# A minibinder against a TerB family protein

The starting design is a 65-residue minibinder that lays its second helix across a TerB family tellurite resistance protein from Rhodocytophaga.

Target: MPEIENEREAFLAIIYACMSADNHVSDLELKEMTYILSKKKLYTDINILEIYTKVQSTYQFIGYNSFKLIEMSAMHISPHLKLTIYAHAMEIFLADKNFHANERQLASYLKKVLEIDENQAAKIQEVINIKSMG

Starting design: QNFPLTREELEELLREPRRGGGRRIIFYFIKYLIIIFMMNAYDDGDEEKFDSLLEQLRELIRQNQ

Predicted complex (target, then binder):
Amino acid sequence: MPEIENEREAFLAIIYACMSADNHVSDLELKEMTYILSKKKLYTDINILEIYTKVQSTYQFIGYNSFKLIEMSAMHISPHLKLTIYAHAMEIFLADKNFHANERQLASYLKKVLEIDENQAAKIQEVINIKSMG
Amino acid sequence: QNFPLTREELEELLREPRRGGGRRIIFYFIKYLIIIFMMNAYDDGDEEKFDSLLEQLRELIRQNQ
């Protein structure tokens, strides 16, 4: 039975779940996120294909249940990366300015399982909104 | 140095438009990430890392055909 077993898998799994819920991510946004992730120490000297295959197999095994995937993943996210992954998730959901009900439910659940402080969550959303102007 | 692809060829692969629906987004995300790691290995002159990443890219594409 495939499972999420470490932070590398968990971080990707949360991104995977969020992108699966939102199919309006532009090529530019996708490439920008990959550049950012490529610089993280988390993914130094690893086999990316193995991590992806395991995350994809796990998601498939649980019937593509995004709530369950982020629940399984949140326990592996270290405290110093909880706000980081939350910010990435919110950037995915807010990219097209239409924050749909299913995305709002998933975002709320992610905030809950990562134990994100409400004031910090609000600040993250504000910064993303400010960056989207123009 | 002996690299099967140049940095410029890797940049061209990044410019290719993605196709498909939501599940294809993750495929492209991983594809782009591998290509970026290959460009870094190229810049570092690390042939072994580049070759390992190239094999990962080939296998990713094979799995998604």

Binder Ile25, Ile26, Phe29 and Leu33 cover a largely hydrophobic surface that includes target Met19, Leu30, Leu37 and Ile48. The third helix lies along target Leu49, and Arg18, in the loop after the first helix, reaches target Asp27. All structures and binding outcomes here are computed, and none is measured. Each trial makes substitutions in the best design so far, the incumbent, and is compared with it.

## Around target Ile48 and Leu49

Trial 1, glutamate 59 to glutamine, leaves predicted binding essentially unchanged. Both side chains rest on target Leu49, suggesting that this contact does not need the charge.

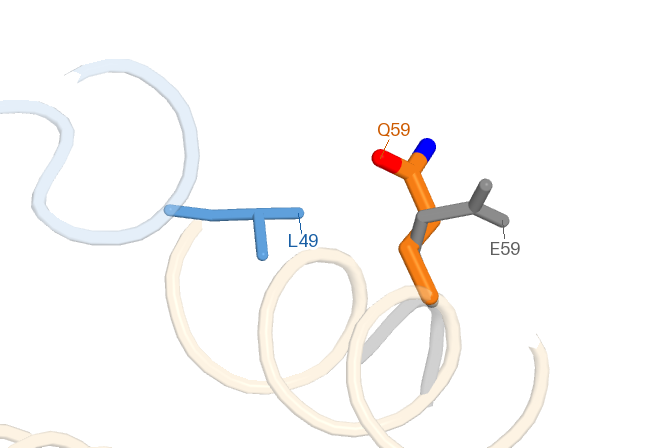
Glutamate 59 to glutamine beside target Leu49, with the old side chain gray, the new one orange and target residues blue. In every panel, a dashed line is a polar contact in that particular model; some don't hold up in repeat predictions, and the text doesn't count them.

Trial 2, leucine 33 to asparagine, is predicted to impair binding severely. The leucine sits among target Thr34, Leu37, Ser38 and Ile48, whereas the variant has no reliable placement. Burying a polar amide in this mostly nonpolar patch is probably costly.

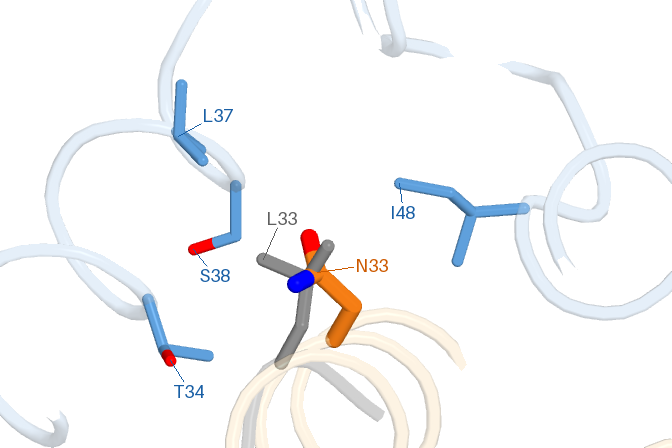
Leucine 33 to asparagine, with target Thr34, Leu37, Ser38 and Ile48.

In trial 3, isoleucine 34 to valine comes out far behind in the prediction. Valine still touches target Ile48, and binder Tyr32 gains a hydrogen bond to target Asp27. The contacts do not explain so large a penalty for removing one carbon.

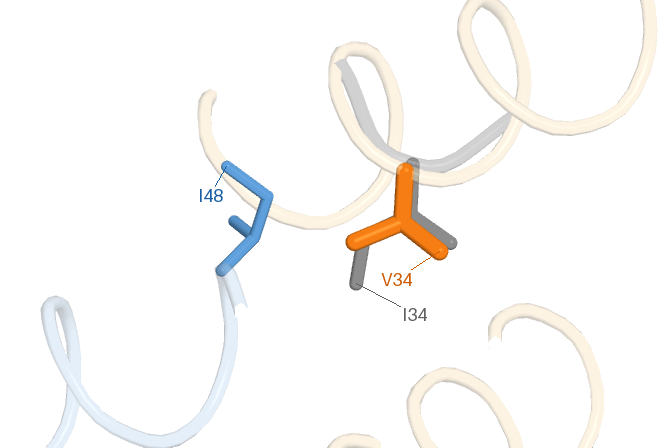
Isoleucine 34 to valine, with target Ile48.

## The loop and the second helix

Trial 4, arginine 18 to glutamate, is predicted to impair binding. Arginine forms a salt bridge with target Asp27 and a hydrogen bond to the backbone of target Val25. Glutamate holds no lasting contact, and binder Glu16 now lies near Asp27, so the loop seems to bring the wrong charge to an acidic spot.

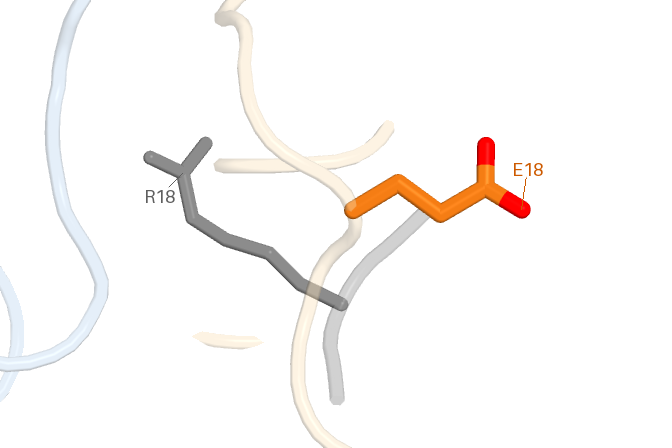
Arginine 18 to glutamate, with the old binder laid onto the new pose and no target residue near enough to draw.

Tyrosine 32 to threonine, trial 5, also comes out behind in the prediction. The ring spans target Leu30, Lys31 and Thr34, while threonine reaches only Thr34. Side-chain length appears to matter here.

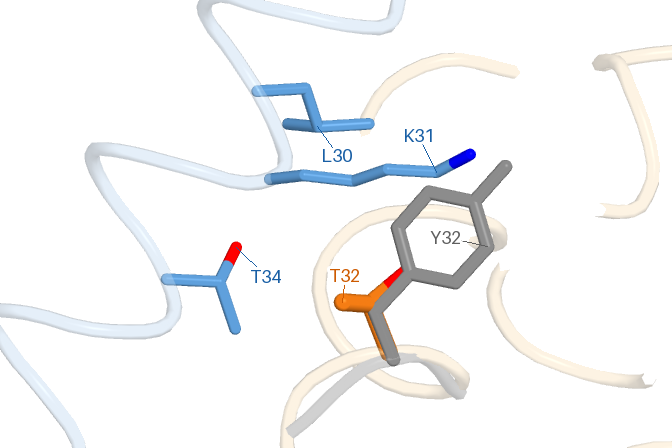
Tyrosine 32 to threonine, with target Leu30, Lys31 and Thr34.

Trial 6 changes phenylalanine 37 to isoleucine and is predicted to impair binding. Contacts with target Ser38 and Ile48 persist, but binder Arg18 loses its salt bridge and hydrogen bond while binder Tyr32 engages target Asp27. The branched side chain may seat the helix differently.

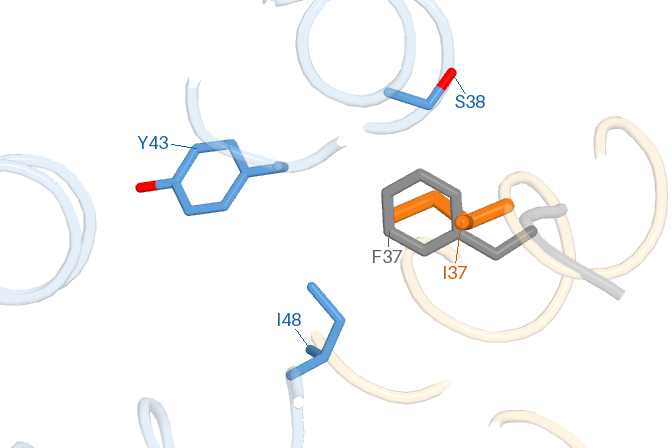
Phenylalanine 37 to isoleucine, with target Ser38, Tyr43 and Ile48.

With tyrosine 28 to glutamate, trial 7 falls behind in the prediction. Either residue merely grazes target Leu30, so the contacts offer no clear reason.

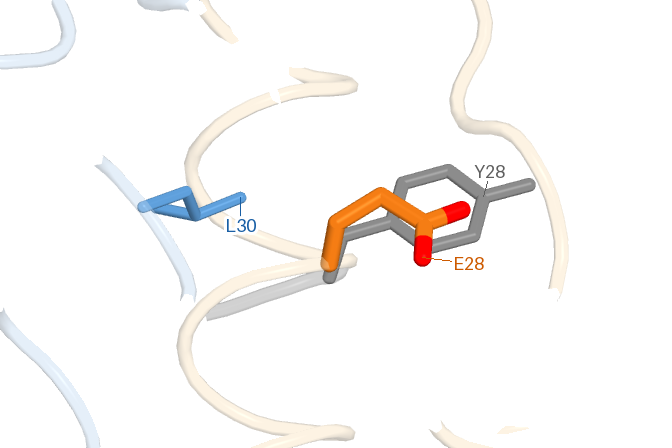
Tyrosine 28 to glutamate, with target Leu30.

Trial 8, isoleucine 36 to histidine, is predicted to improve binding. Histidine keeps the packing against target Thr34 and Tyr35 and adds hydrogen bonds to Thr34 and the backbone of target Lys31 and Tyr35. Binder Asn40 also gains hydrogen bonds to target Lys39 and the Ser38 backbone. A ring that can both pack and hydrogen-bond seems to suit this partly polar surface, and His36 joins the incumbent.

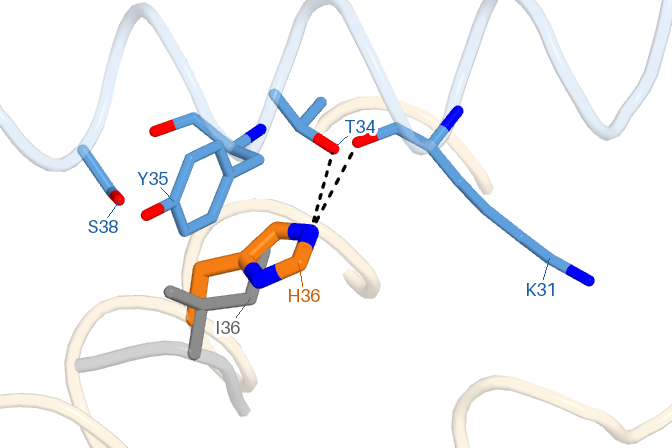
Isoleucine 36 to histidine, with target Lys31, Thr34, Tyr35 and Ser38.

Trial 9, phenylalanine 29 to leucine, comes out about level in the prediction. Leucine loses target Leu12, Ile15 and Met19, keeps Leu30, Thr34 and Leu37, and picks up Met33. A somewhat smaller hydrophobic residue is apparently adequate, but the incumbent keeps phenylalanine.

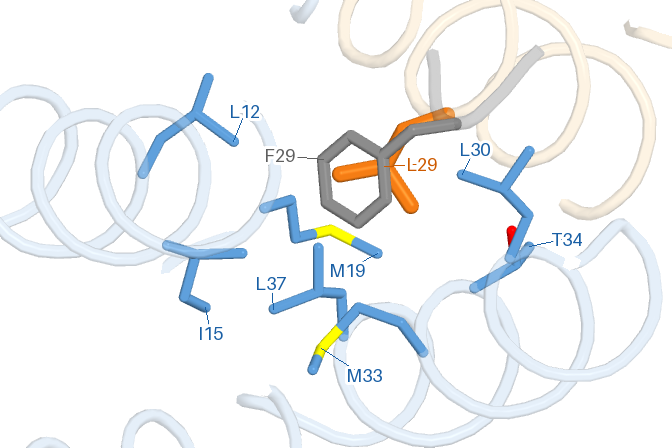
Phenylalanine 29 to leucine, with target Leu12, Ile15, Met19, Leu30, Met33, Thr34 and Leu37.

## Across the second and third helices

Trial 10 combines tyrosine 32 to arginine, lysine 49 to arginine and glutamine 63 to arginine, and comes out ahead in the prediction. Arg32 retains the tyrosine's packing on target Lys31 and Thr34 and forms a salt bridge with target Asp27, despite Lys31's nearby positive charge. Where the lysine had no stable partner in the incumbent, Arg49 pairs with target Asp45 and hydrogen-bonds to the target Ile46 backbone. Arg63 turns a glancing contact into packing on target Leu49 and a hydrogen bond to target Thr53. All three are carried forward, though their separate contributions are unknown.

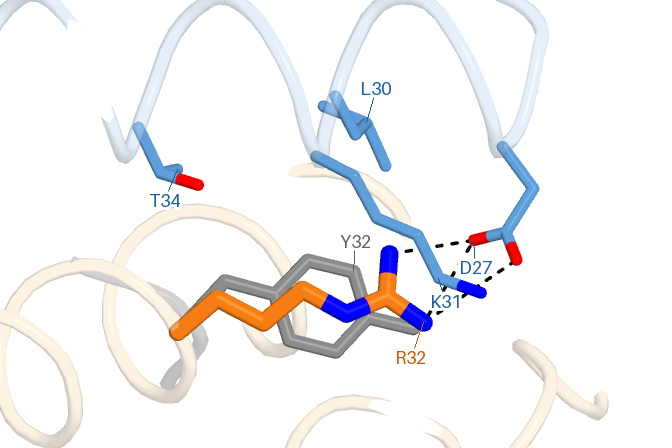
Tyrosine 32 to arginine, with target Asp27, Leu30, Lys31 and Thr34.

Trial 11 makes proline 17 to leucine, phenylalanine 29 to alanine and glutamine 56 to aspartate, and lands far behind in the prediction. No convincing complex emerges. Alanine would leave the hydrophobic pocket underfilled, aspartate may not reproduce the glutamine's backbone hydrogen bonds, and the loop loses a rigid residue. Any of these could be responsible.

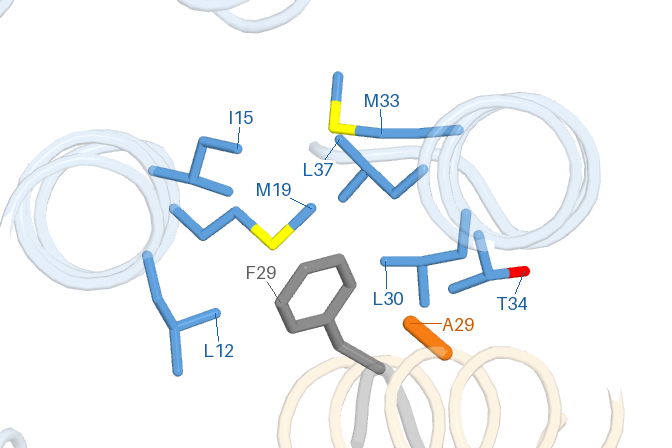
Phenylalanine 29 to alanine, laid onto the earlier pose, with target residues including Met19, Leu30 and Leu37.

Glutamine 56 to arginine, trial 12, is predicted to impair binding. Arginine gains a salt bridge with target Glu50 but gives up hydrogen bonds to the backbone of target Ile48 and Leu49, and binder Arg49 loses its salt bridge. The glutamine's fit to the backbone seems worth more than the new charge pair.

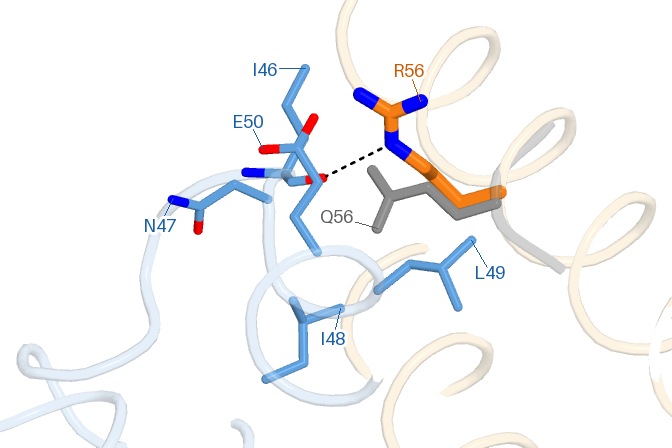
Glutamine 56 to arginine, with target Ile46, Asn47, Ile48, Leu49 and Glu50.

Trial 13 brings together arginine 15 to leucine, phenylalanine 29 to tyrosine and histidine 36 to phenylalanine, and comes out behind in the prediction. Position 15 still only brushes target Lys31. Tyr29 loses target Leu12 and Met33, and Phe36 keeps the histidine's packing and adds Lys31, but lacks its polar nitrogens. The cost cannot be assigned to one substitution.

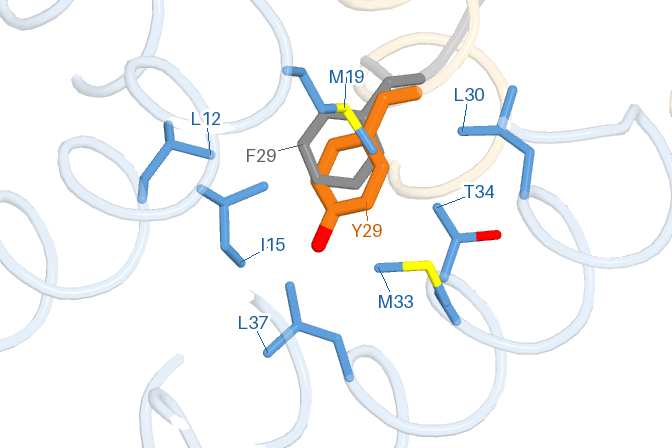
Phenylalanine 29 to tyrosine, with target residues including Leu12, Met19 and Met33.

In trial 14, proline 17 to aspartate, arginine 32 to aspartate and leucine 33 to asparagine are together predicted to impair binding severely. The binder finds no dependable position. Both aspartates would face target Asp27, and Asn33 had a similar effect alone in trial 2.

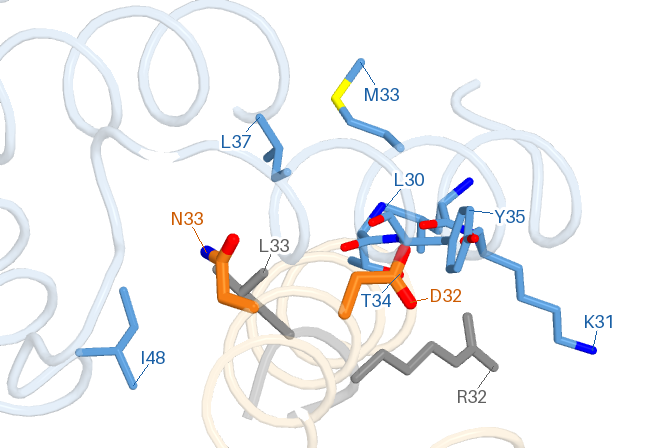
Leucine 33 to asparagine and arginine 32 to aspartate, laid onto the earlier pose, with target residues including Lys31, Thr34 and Leu37.

## The end of the first helix and its loop

Trial 15, proline 17 to leucine alone, comes out far behind in the prediction, with no trustworthy pose. Proline scarcely meets target Asp27, so its value may lie in shaping the loop that presents binder Arg18. This substitution could by itself account for trial 11.

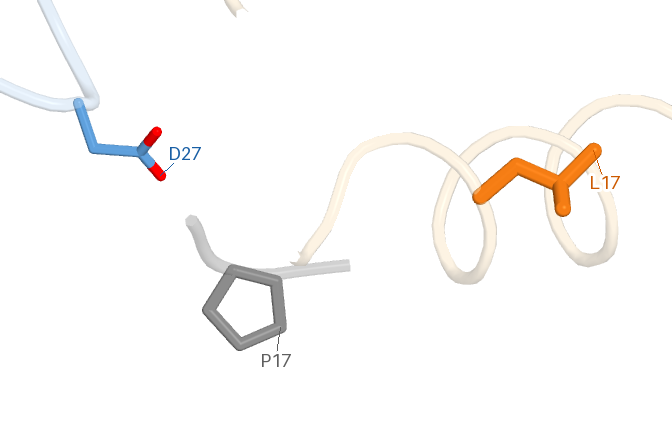
Proline 17 to leucine, laid onto the earlier pose, with target Asp27.

Leucine 14 to asparagine, trial 16, is predicted to impair binding. Both residues make only marginal contact with target Lys31. The interface gives no explanation, though asparagine is generally a poorer helix former.

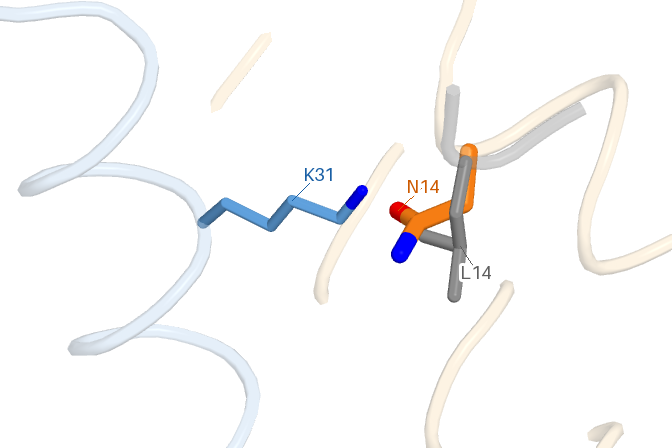
Leucine 14 to asparagine, with target Lys31.

Trial 17 combines glutamate 16 to tyrosine, proline 17 to tyrosine and phenylalanine 29 to leucine, and finishes far behind in the prediction. Its placement is again uncertain. Leu29 was tolerated earlier, so suspicion falls on the loop substitutions, although the residues they replace only skim target Lys31 and Asp27.

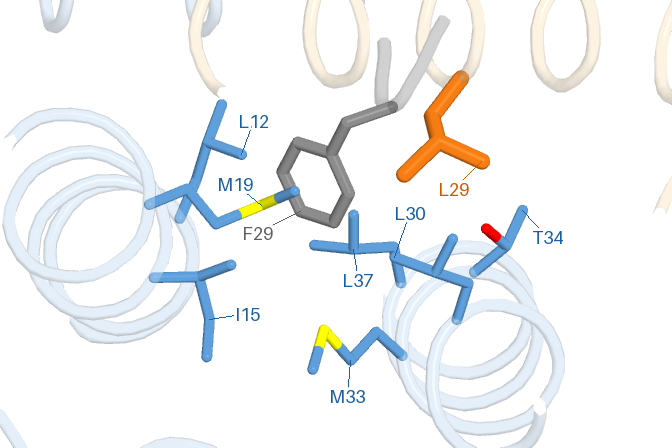
Phenylalanine 29 to leucine, with target residues including Leu30, Met33 and Leu37.

## The hydrophobic contacts

Trial 18, phenylalanine 29 to tryptophan, is predicted to impair binding greatly. Tryptophan keeps most of the pocket contacts but loses target Thr34. Binder Leu33 also parts from target Ile48, and binder Arg49 trades its salt bridge for backbone hydrogen bonds. The larger ring may push the helix out of its seat.

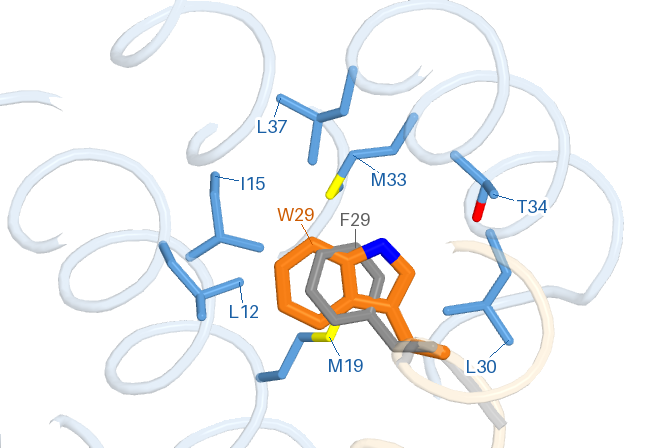
Phenylalanine 29 to tryptophan, with target residues including Met19, Thr34 and Leu37.

Trial 19, leucine 60 to phenylalanine, comes out ahead in the prediction. Its partners remain target Leu49 and Tyr52, which the broader ring may cover more fully. Binder Arg18 gains a backbone hydrogen bond to target Asp27, while binder Ile26 loses target Met19 and Tyr52. Phe60 is retained.

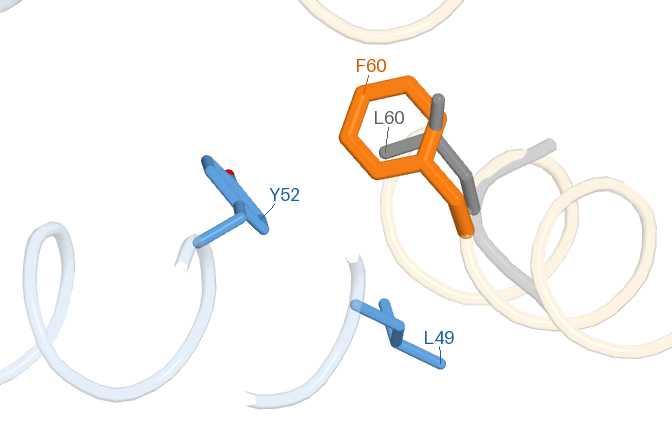
Leucine 60 to phenylalanine, with target Leu49 and Tyr52.

## What the target wants

The best design overall is that of trial 19, carrying Arg32, His36, Arg49, Phe60 and Arg63. It comes out far ahead of the start in the prediction, with a confidently modelled interface.

Final design: QNFPLTREELEELLREPRRGGGRRIIFYFIKRLIIHFMMNAYDDGDEERFDSLLEQLREFIRRNQ

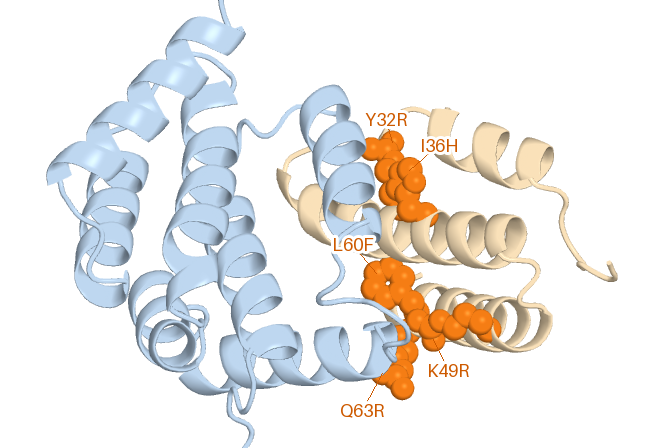
The final complex, with the target pale blue, the binder pale orange and side chains that differ from the start as orange spheres.

The predictions favor a hydrophobic center of closely matched size: phenylalanine or leucine at binder position 29, leucine at 33, isoleucine at 34 and phenylalanine at 37, with another phenylalanine at 60 against target Leu49 and Tyr52.

Around that center, they favor histidine at 36 beside target Thr34 and Tyr35, glutamine at 56 against the target backbone, and arginine at 18 near target Asp27. Arginines at 32, 49 and 63, facing target Asp27, Asp45 and Thr53, are supported only as a group. Pro17, Leu14 and Tyr28 appear worth keeping despite their slight contact.

The changes to avoid, by these predictions, are a polar residue at 33, tryptophan at 29, a shorter side chain at 32 or 34, negative charge facing target Asp27, and replacing the loop's proline.